Side-chain changes in a minibinder against ribosome-binding factor A

The site on ribosome-binding factor A from Sphingobacteriales posed a mixed chemical problem: a binder had to cover exposed hydrophobic side chains while accommodating the many charges around them. The starting design was a helical minibinder of 92 residues. All structures and outcomes below came from computational prediction rather than measurement, and real binding may differ.

Target sequence: MESKRQAKFSRQIQKDLSEIFMREGQSLTGLKFIGVSGVRSSPDLGYVKAYLTFLNEKDPQKAVNLVRQYNKEIRTMLAAKIRHSVKKIPELEFFYDDTMDFVEKMDKLFDGLDIKQEGETKDHPEDYKD

Starting binder sequence: MSKFRKAMKRMARAFRKERGPFKNKDKLRLIRAAYRALVEEALGDEDPEERRELFQEAFDEVSSALEAIAEMPDKKERRAGLEELLDILGLQ

Backbone model:
């Protein structure tokens, strides 16, 4: 759980990182879209976890690893935005936010699920796929 | 928690107050809506790691229950299982 000071800092860093990825993300990484769904900061504000979302990425962990390769460049861009507002520029670590994957998995479960009502049967061969 | 639980409880009560029998497809739609409401409410949580843990636990419990219900041979048991799952979703 973050303090109020941490939460304010995290919200500002989330906004700043989102702007950086909006402007520079594709040219830097080749990824078409990088969203920042959440940020958590350490109590001394020297370390930040950023949780990322992507569009149309079949392997989101590979996409996170691409972003991680440019950590120094991203941190430099962040520094340019916040240097006058902070005592030190935080170290950054990036993670994949898989929250929507759980929604999609459940939606697929419901789409494939057939719980027969009273009076219905499961004995009809055409209802089964081989 | 309490906002999620209140919303789920209201949906479960509305479901039980219906006079006509709901088909299992309608119960499934309500369970799906309840799960989506749980996820959407939890997206307002500022702690991404706690949010992720909640979603994983909810997914595991709901998916296991639905798969077990689908395999029940007794039609009355399948109906009762879906109704119980709706109740649990409203009371977690």
């Amino acid at each position: 759980m973050e303090s109020k000071r941490q939460a304010k800092f995290s919200r500002q860093i989330q906004k700043d990182l989102s702007e950086i990825f909006m402007r520079e993300g594709q040219s830097l990484t080749g990824l078409k879209f990088i969203g920042v769904s959440g940020v958590r900061s350490s109590p001394d504000l020297g370390y930040v976890k950023a949780y990322l979302t992507f569009l149309n990425e079949k392997d989101p962990q590979k996409a996170v690893n691409l972003v991680r390769q440019y950590n120094k460049e991203i941190r430099t861009m962040l520094a340019a935005k916040i240097r006058h507002s902070v005592k030190k520029i935080p170290e950054l670590e990036f993670f994949y936010d898989d929250t929507m994957d759980f929604v999609e998995k459940m939606d697929k479960l419901f789409d494939g699920l057939d719980i027969k009502q009273e009076g219905e049967t499961k004995d009809h061969p055409e209802d089964y796929k081989d | 928690m309490s906002k999620f639980r209140k919303a789920m409880k209201r949906m479960a009560r509305a479901f039980r107050k219906e006079r006509g029998p709901f088909k299992n497809k309608d119960k499934l739609r309500l369970i799906r809506a309840a799960y989506r409401a749980l996820v959407e409410e939890a997206l307002g949580d500022e702690d991404p790691e706690e949010r992720r843990e909640l979603f994983q636990e909810a997914f595991d419990e709901v998916s296991s229950a639905l798969e077990a219900i689908a395999e029940m041979p007794d039609k009355k048991e399948r109906r009762a299982g879906l109704e119980e799952l709706l109740d649990i979703l409203g009371l977690q």

In the starting model, the binder's second and third helices lay against a target helix bearing Phe102, Met106 and Phe110, with salt bridges alongside. Every change was made in the binder, on the best design so far.

Candidate 1 had leucine in place of Asn24, asparagine in place of Arg36 and tryptophan in place of Asp47. Asn24 had hydrogen-bonded to the target's Lys116 and Gln117, while Arg36 and Asp47 had formed salt bridges with its Asp107 and Arg40, respectively. The result was a predicted regression from the starting design. No reliable pose emerged, and the combined loss of polar pairings may have been responsible.

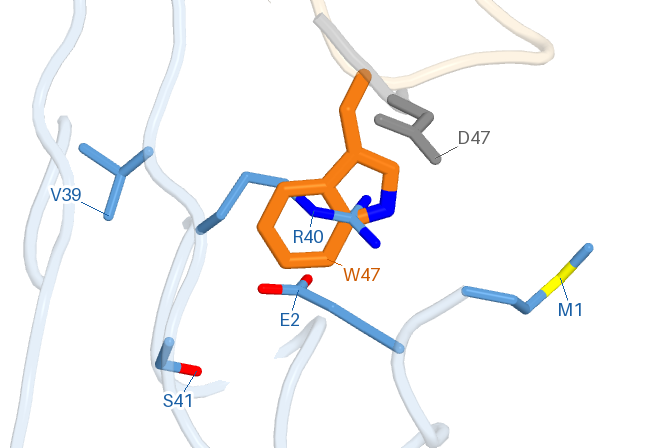
Tryptophan in place of Asp47, overlaid on the earlier pose near target Val39, Arg40 and Ser41, with the old side chain gray, the new one orange and target residues blue. Only one of the repeated predictions is pictured each time, with dashes for its possible hydrogen bonds; some don't hold up in repeat predictions, and the text doesn't count them.

Candidate 2 had alanine in place of Lys75, which had rested against target Glu118 from the fourth helix. The change was predicted to benefit binding and was carried forward. Ala75 still touched Glu118, now joined by binder Lys76 and Arg79. Binder Tyr35 gained contact with target Phe102, while binder Glu46 lost its salt bridge to target Arg11. The shorter side chain may have let the target's loop settle closer.

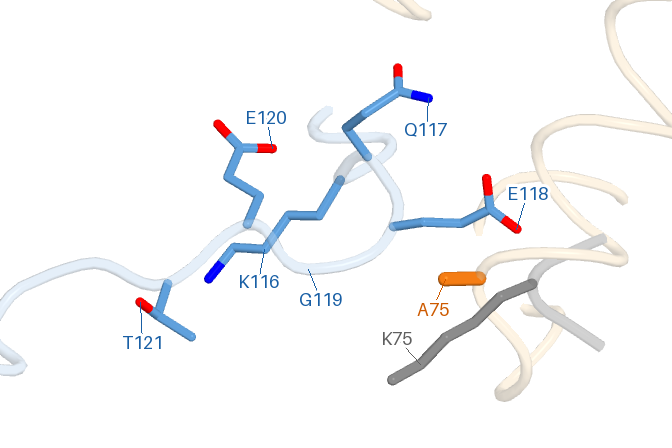
Alanine in place of Lys75, beside target Lys116, Gln117 and Glu118.

Candidate 3 had aspartate in place of Phe55, which had packed from the third helix against target Thr99 and Phe102. The modelled grip on the target loosened sharply, and the binder could not be placed with confidence. A carboxylate was probably costly to bury on this largely nonpolar patch, close to target Asp97 and Asp98.

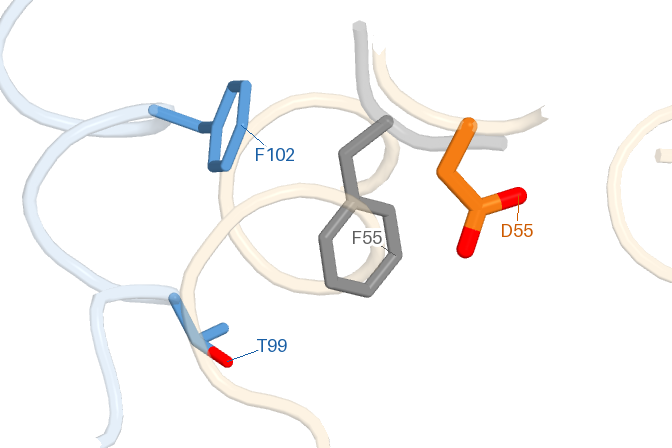
Aspartate in place of Phe55, overlaid on the earlier pose with target Thr99 and Phe102.

Candidate 4 had glutamine in place of Phe22, phenylalanine in place of Lys23, threonine in place of Ile31 and asparagine in place of Phe59. The first two positions had grazed target Gln117; Ile31 had contacted the target's Phe110, and Phe59 its Lys105 and Met106. The candidate was predicted to be a far looser partner, with no dependable pose. Smaller, polar residues at 31 and 59 plausibly weakened the hydrophobic cover, though neither was tested alone.

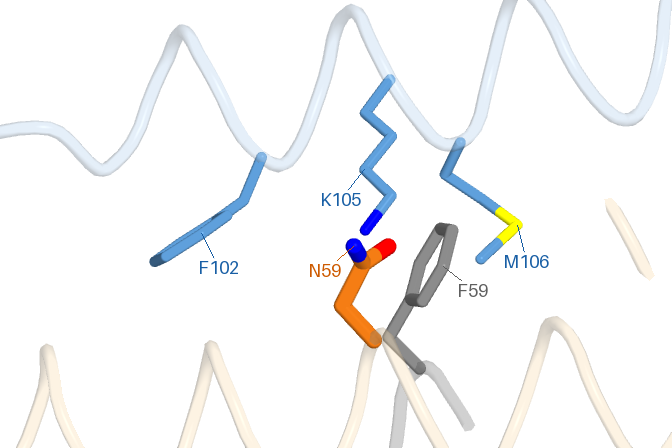
Asparagine in place of Phe59, with target Phe102, Lys105 and Met106.

Candidate 5 had histidine in place of Arg36, glutamate in place of Arg51, threonine in place of Glu67 and methionine in place of Ala75. The arginines had paired with target Asp107 and Asp97, respectively; Glu67 had brushed the target's Leu109, and Ala75 had touched its Glu118. Predicted affinity fell steeply, and the pose was uncertain. Reversing the charge opposite Asp97 was one plausible contributor.

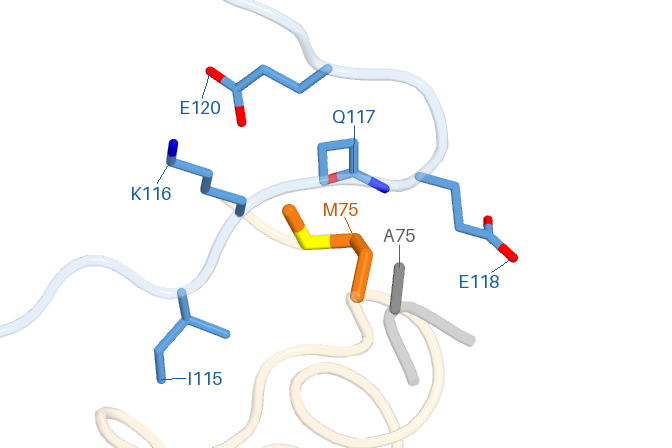
Methionine in place of Ala75, overlaid on the earlier pose near target Lys116, Gln117 and Glu118.

Candidate 6 had arginine in place of Glu18, a first-helix residue without lasting target contact. The prediction showed essentially no change from the best design so far, which was retained. Arg18 also found no steady partner, probably explaining why the charge reversal mattered little, although binder Lys76 and Arg79 lost contact with target Glu118.

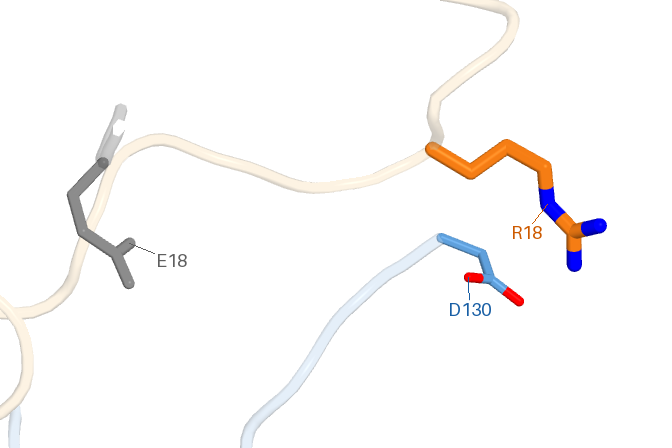
Arginine in place of Glu18, with the earlier binder overlaid on the new pose and target Asp130 drawn.

Candidate 7 had asparagine in place of Tyr35, arginine in place of Glu46, alanine in place of Ser63 and arginine in place of Ala70. Tyr35 had packed against target Phe102 and Met106, and Ala70 against target Ile115. Glu46 and Ser63 had only skimmed the target's Arg40 and Leu109, respectively. The set was predicted to be highly detrimental to binding and gave no trustworthy pose. Removing the aromatic ring and placing a bulky charge beside Ile115 could each have contributed.

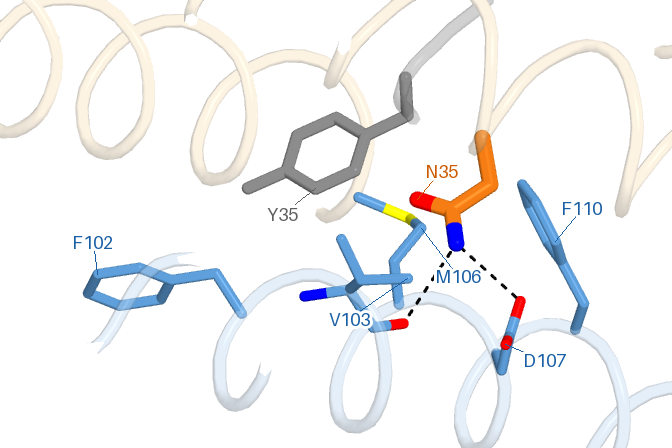
Asparagine in place of Tyr35, with target Phe102, Met106 and Phe110.

Candidate 8 had histidine in place of Arg32, phenylalanine in place of Leu43, isoleucine in place of Leu66 and leucine in place of Arg79. Arg32 had lain against target Phe110 and formed salt bridges with target Asp107 and Asp111. Leu43 had touched the target's Thr99, Leu66 its Phe110 and Leu113, and Arg79 had paired with its Glu118. The predicted grip loosened, leaving the placement unresolved. Histidine, shorter and mostly uncharged, probably could not sustain the bridges of Arg32, but its effect was not isolated.

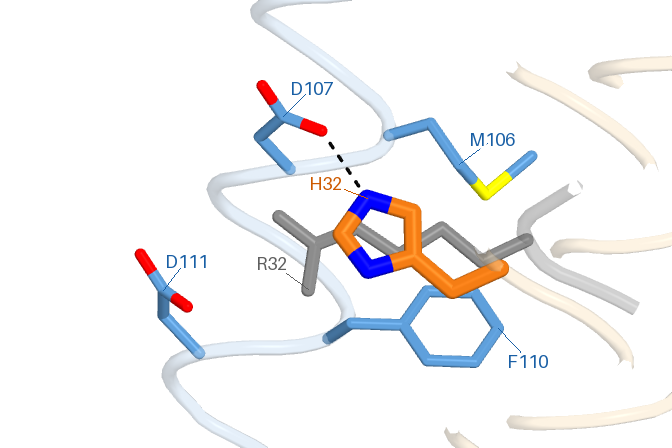
Histidine in place of Arg32, with target Asp107, Phe110 and Asp111.

Candidate 9 had aspartate in place of Arg32, the partner of target Asp107 and Asp111, and leucine in place of Phe55, which had covered target Thr99 and Phe102. The target was predicted to find this a much looser partner, and no convincing complex formed in the model. Repulsion between Asp32 and the target's aspartates seemed the likelier cause, as leucine kept position 55 nonpolar.

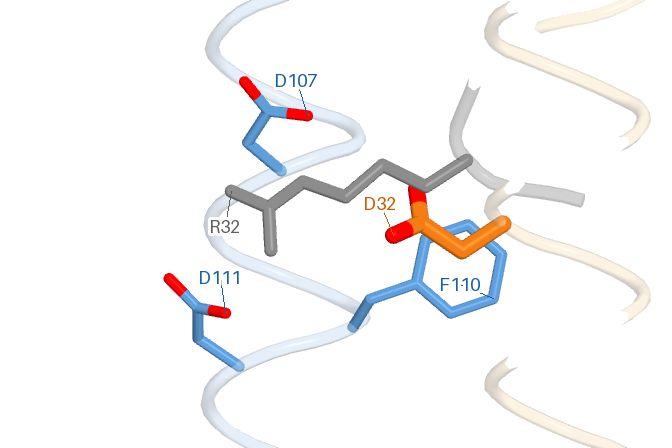
Aspartate in place of Arg32, with target Asp107, Phe110 and Asp111.

Candidate 10 had glycine in place of Arg52, which had formed a salt bridge with target Asp98 and leaned on target Phe102. Computed affinity decreased, and the pose became unreliable. Glycine removed the side chain responsible for those contacts, and its flexibility may also have destabilized the third helix.

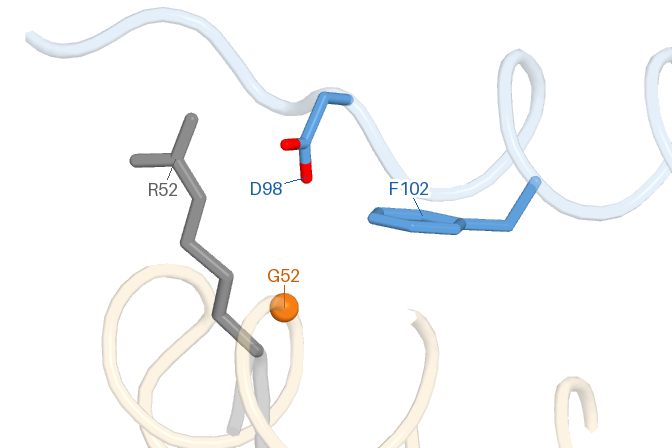
Glycine in place of Arg52, with target Asp98 and Phe102.

Candidate 11 had tryptophan in place of Pro48, leucine in place of Ser63, isoleucine in place of Glu67 and arginine in place of Lys76. Pro48 had sat against the target's Tyr51, Ser63 and Glu67 had lightly touched its Leu109, and Lys76 had met its Glu118. The prediction was a large regression, without a credible pose. Among several possible causes, tryptophan may have been too bulky where the third helix began against the target's strands.

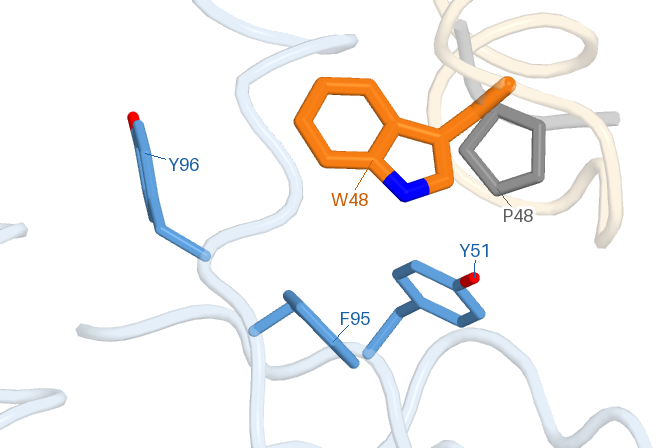
Tryptophan in place of Pro48, overlaid on the earlier pose with target Tyr51, Phe95 and Tyr96.

Candidate 12 had tyrosine in place of Phe59, which had packed against target Lys105 and Met106. The change was predicted to be roughly neutral for binding and was not adopted. Tyr59 made the same contacts, suggesting that the ring did the work and the hydroxyl added little.

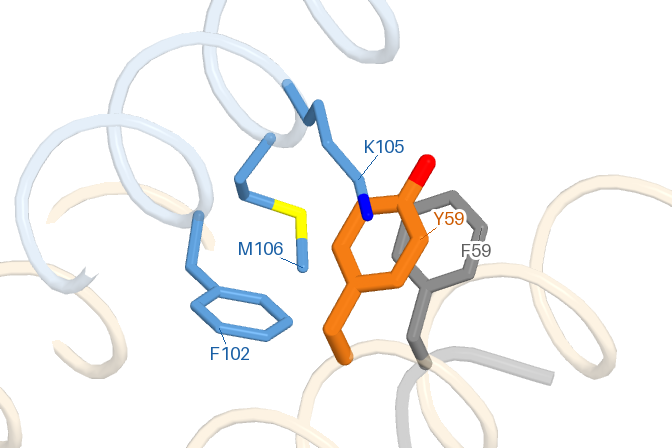
Tyrosine in place of Phe59, with target Phe102, Lys105 and Met106.

Candidate 13 had tyrosine in place of Phe22, glutamate in place of Ile31, methionine in place of Arg32 and isoleucine in place of Leu43. Phe22 had grazed the target's Gln117 and Leu43 had touched its Thr99. Ile31 and Arg32 had both contacted target Phe110, with Arg32 also bridging to target Asp107 and Asp111. The modelled grip loosened greatly, and no firm pose was found. An acid beside Phe110 and a lost positive charge beside the aspartates were both plausible reasons.

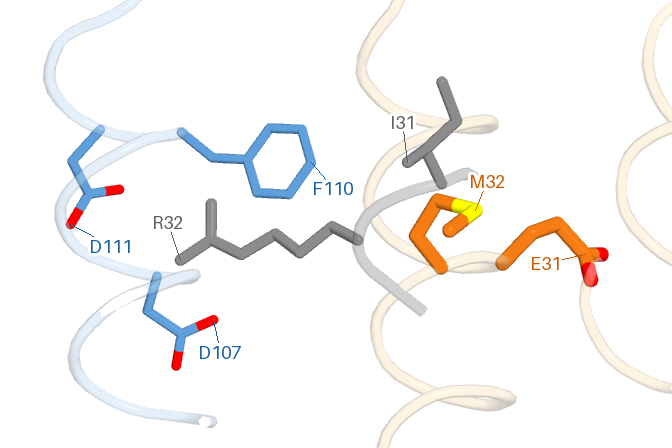
Methionine in place of Arg32 and glutamate in place of Ile31, overlaid on the earlier pose with target Asp107, Phe110 and Asp111.

Candidate 14 had valine in place of Leu28, valine in place of Gly44 and phenylalanine in place of Leu66. Both leucines had packed on target Phe110, with Leu28 also reaching the target's Ile115 and Leu66 its Leu113; Gly44 had no regular contact. The candidate was predicted to be a looser partner, and its position remained in doubt. All the new residues were hydrophobic, so a poorer fit of shape may have been the cause.

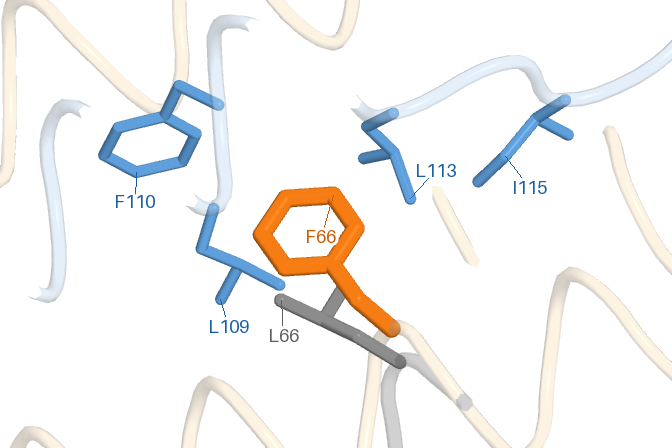
Phenylalanine in place of Leu66, with target Leu109, Phe110, Leu113 and Ile115.

Candidate 15 had lysine in place of Phe22, arginine in place of Lys27, lysine in place of Gln56 and glutamine in place of Arg78. Phe22 had brushed target Gln117, Lys27 had lacked a steady partner, and Gln56 had touched target Phe102. Arg78 had contacted the target's Ile115 and hydrogen-bonded to the backbone of its Lys116. Predicted affinity increased, and all four changes were carried forward. Arg27 formed a salt bridge with target Glu118, which Lys22 grazed. Lys56 kept the Phe102 contact, and Gln78 kept the earlier interactions while also packing on Lys116. The backbones of binder Asn24 and Lys25 gained hydrogen bonds to target Glu118 and Gln117, respectively, although Asn24 lost one to target Ile115 and binder Leu28 left target Phe110. Better anchoring of the target's loop was a likely explanation, but no single change could be credited.

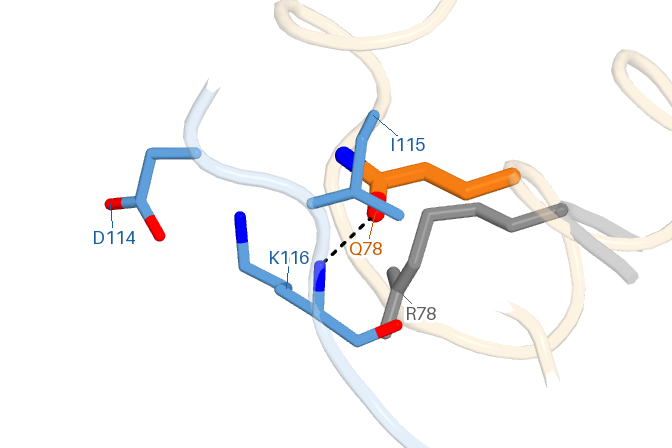
Glutamine in place of Arg78, with target Asp114, Ile115 and Lys116.

Candidate 16 had asparagine in place of Asp47, tyrosine in place of Phe59 and lysine in place of Arg79. Asp47 and Arg79 had made only glancing contact with target Arg40 and Glu118, respectively, while Phe59 had covered target Phe102, Lys105 and Met106. This was a predicted improvement and became the best design so far. Each new residue kept its predecessor's contacts, and binder Leu28 shifted from target Ile115 to Phe110. The contacts did not clearly explain the gain, and Tyr59 alone had been neutral earlier.

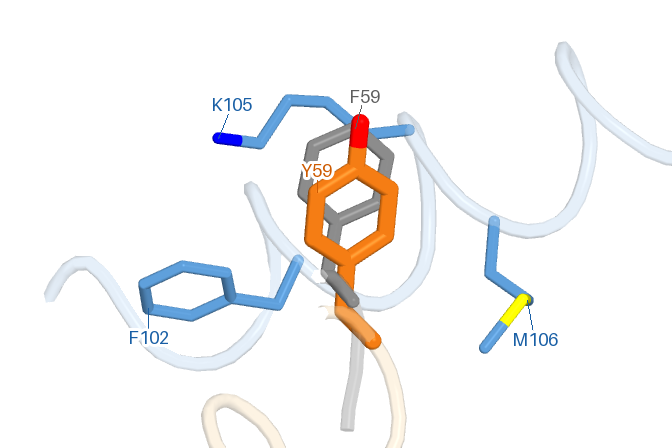
Tyrosine in place of Phe59, beside target Phe102, Lys105 and Met106.

Candidate 17 had tryptophan in place of Tyr35, which had packed on target Met106 and Phe110, and aspartate in place of Glu67, which had rested on target Leu109. The pair was predicted to be detrimental to binding and was not kept. Trp35 additionally reached target Val103, while Asp67 nearly lost Leu109. Binder Arg51 gained contact with the target's Thr99 but lost a hydrogen bond to its Ser37 backbone, and the salt bridge from binder Glu46 to target Arg11, which had returned, disappeared. The larger ring may have shifted the binder, though the shorter acid could also have mattered.

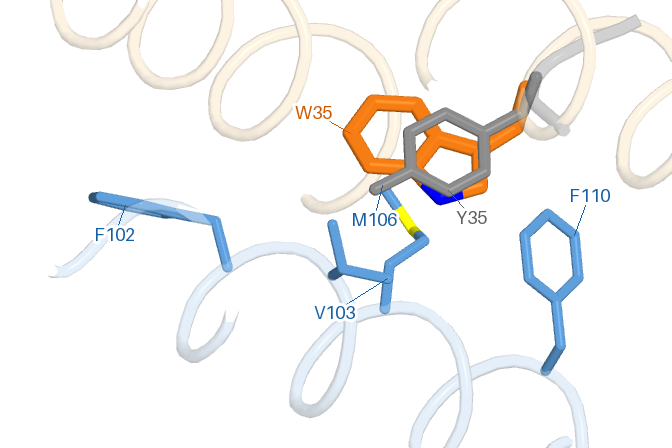
Tryptophan in place of Tyr35, with target Phe102, Val103, Met106 and Phe110.

Candidate 18 had methionine in place of Leu43, which had skimmed target Met100, and valine in place of Phe55, which had packed on target Thr99 and Val103. The predicted grip tightened, and both changes were kept. Met43 lightly touched Thr99, Val55 retained Thr99 but not Val103, and binder Glu46 now packed against target Arg11. Given the result with aspartate, position 55 appeared to need nonpolar character more than an aromatic ring, although the source of the gain was not isolated.

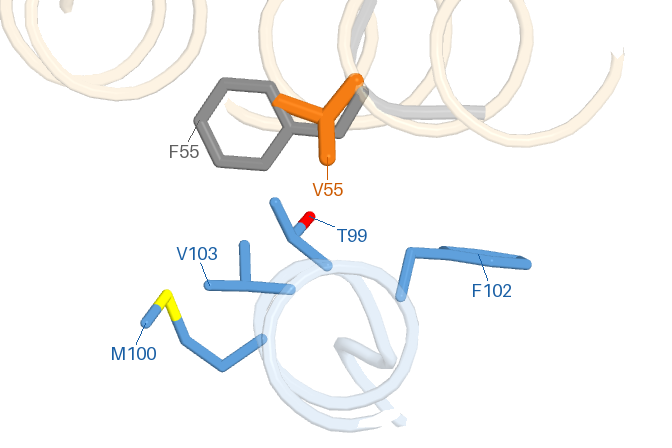
Valine in place of Phe55, with target Thr99, Met100, Phe102 and Val103.

Candidate 18 was the best design overall, combining its changes with those of candidates 2, 15 and 16. It was predicted to bind far better than the starting design, and its interface was modelled with confidence.

Final binder sequence: MSKFRKAMKRMARAFRKERGPKKNKDRLRLIRAAYRALVEEAMGDENPEERRELVKEAYDEVSSALEAIAEMPDAKEQKAGLEELLDILGLQ

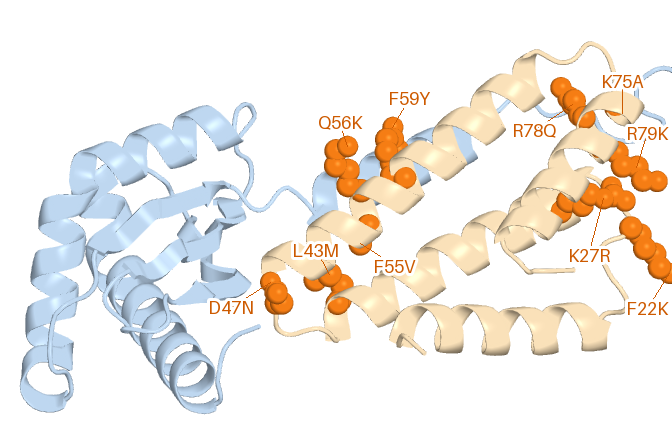
The final complex, with the target pale blue, the binder pale orange and side chains that differ from the start shown as orange spheres.

Overall, the predictions favored a hydrophobic center with closely fitting side chains. Binder Leu28, Ile31 and Leu66 enclosed target Phe110, while binder Tyr35, Val62 and either phenylalanine or tyrosine at 59 covered target Met106. Position 55 suited a nonpolar residue against target Thr99, and valine sufficed alongside Met43.

Around that center, the models favored binder arginines facing target aspartates: Arg32 and Arg36 at Asp107, Arg32 also at Asp111, Arg51 at Asp97 and Arg52 at Asp98. Binder Glu46 and Glu49 answered target Arg11 and Lys49, with the compact binder Pro48 against target Tyr51. The target's loop from Ile115 to Glu118 was best served by a small residue at binder position 75, hydrogen bonding from Asn24 and Gln78, and a positive charge from Arg27.

The clearest things to avoid were aspartate at 55 and glycine at 52, each tested alone. On the weaker evidence of grouped changes, the predictions also disfavored removing or reversing the paired arginines' charges, placing small polar or acidic residues in the hydrophobic center, and adding bulk at binder positions 35, 48 or 66.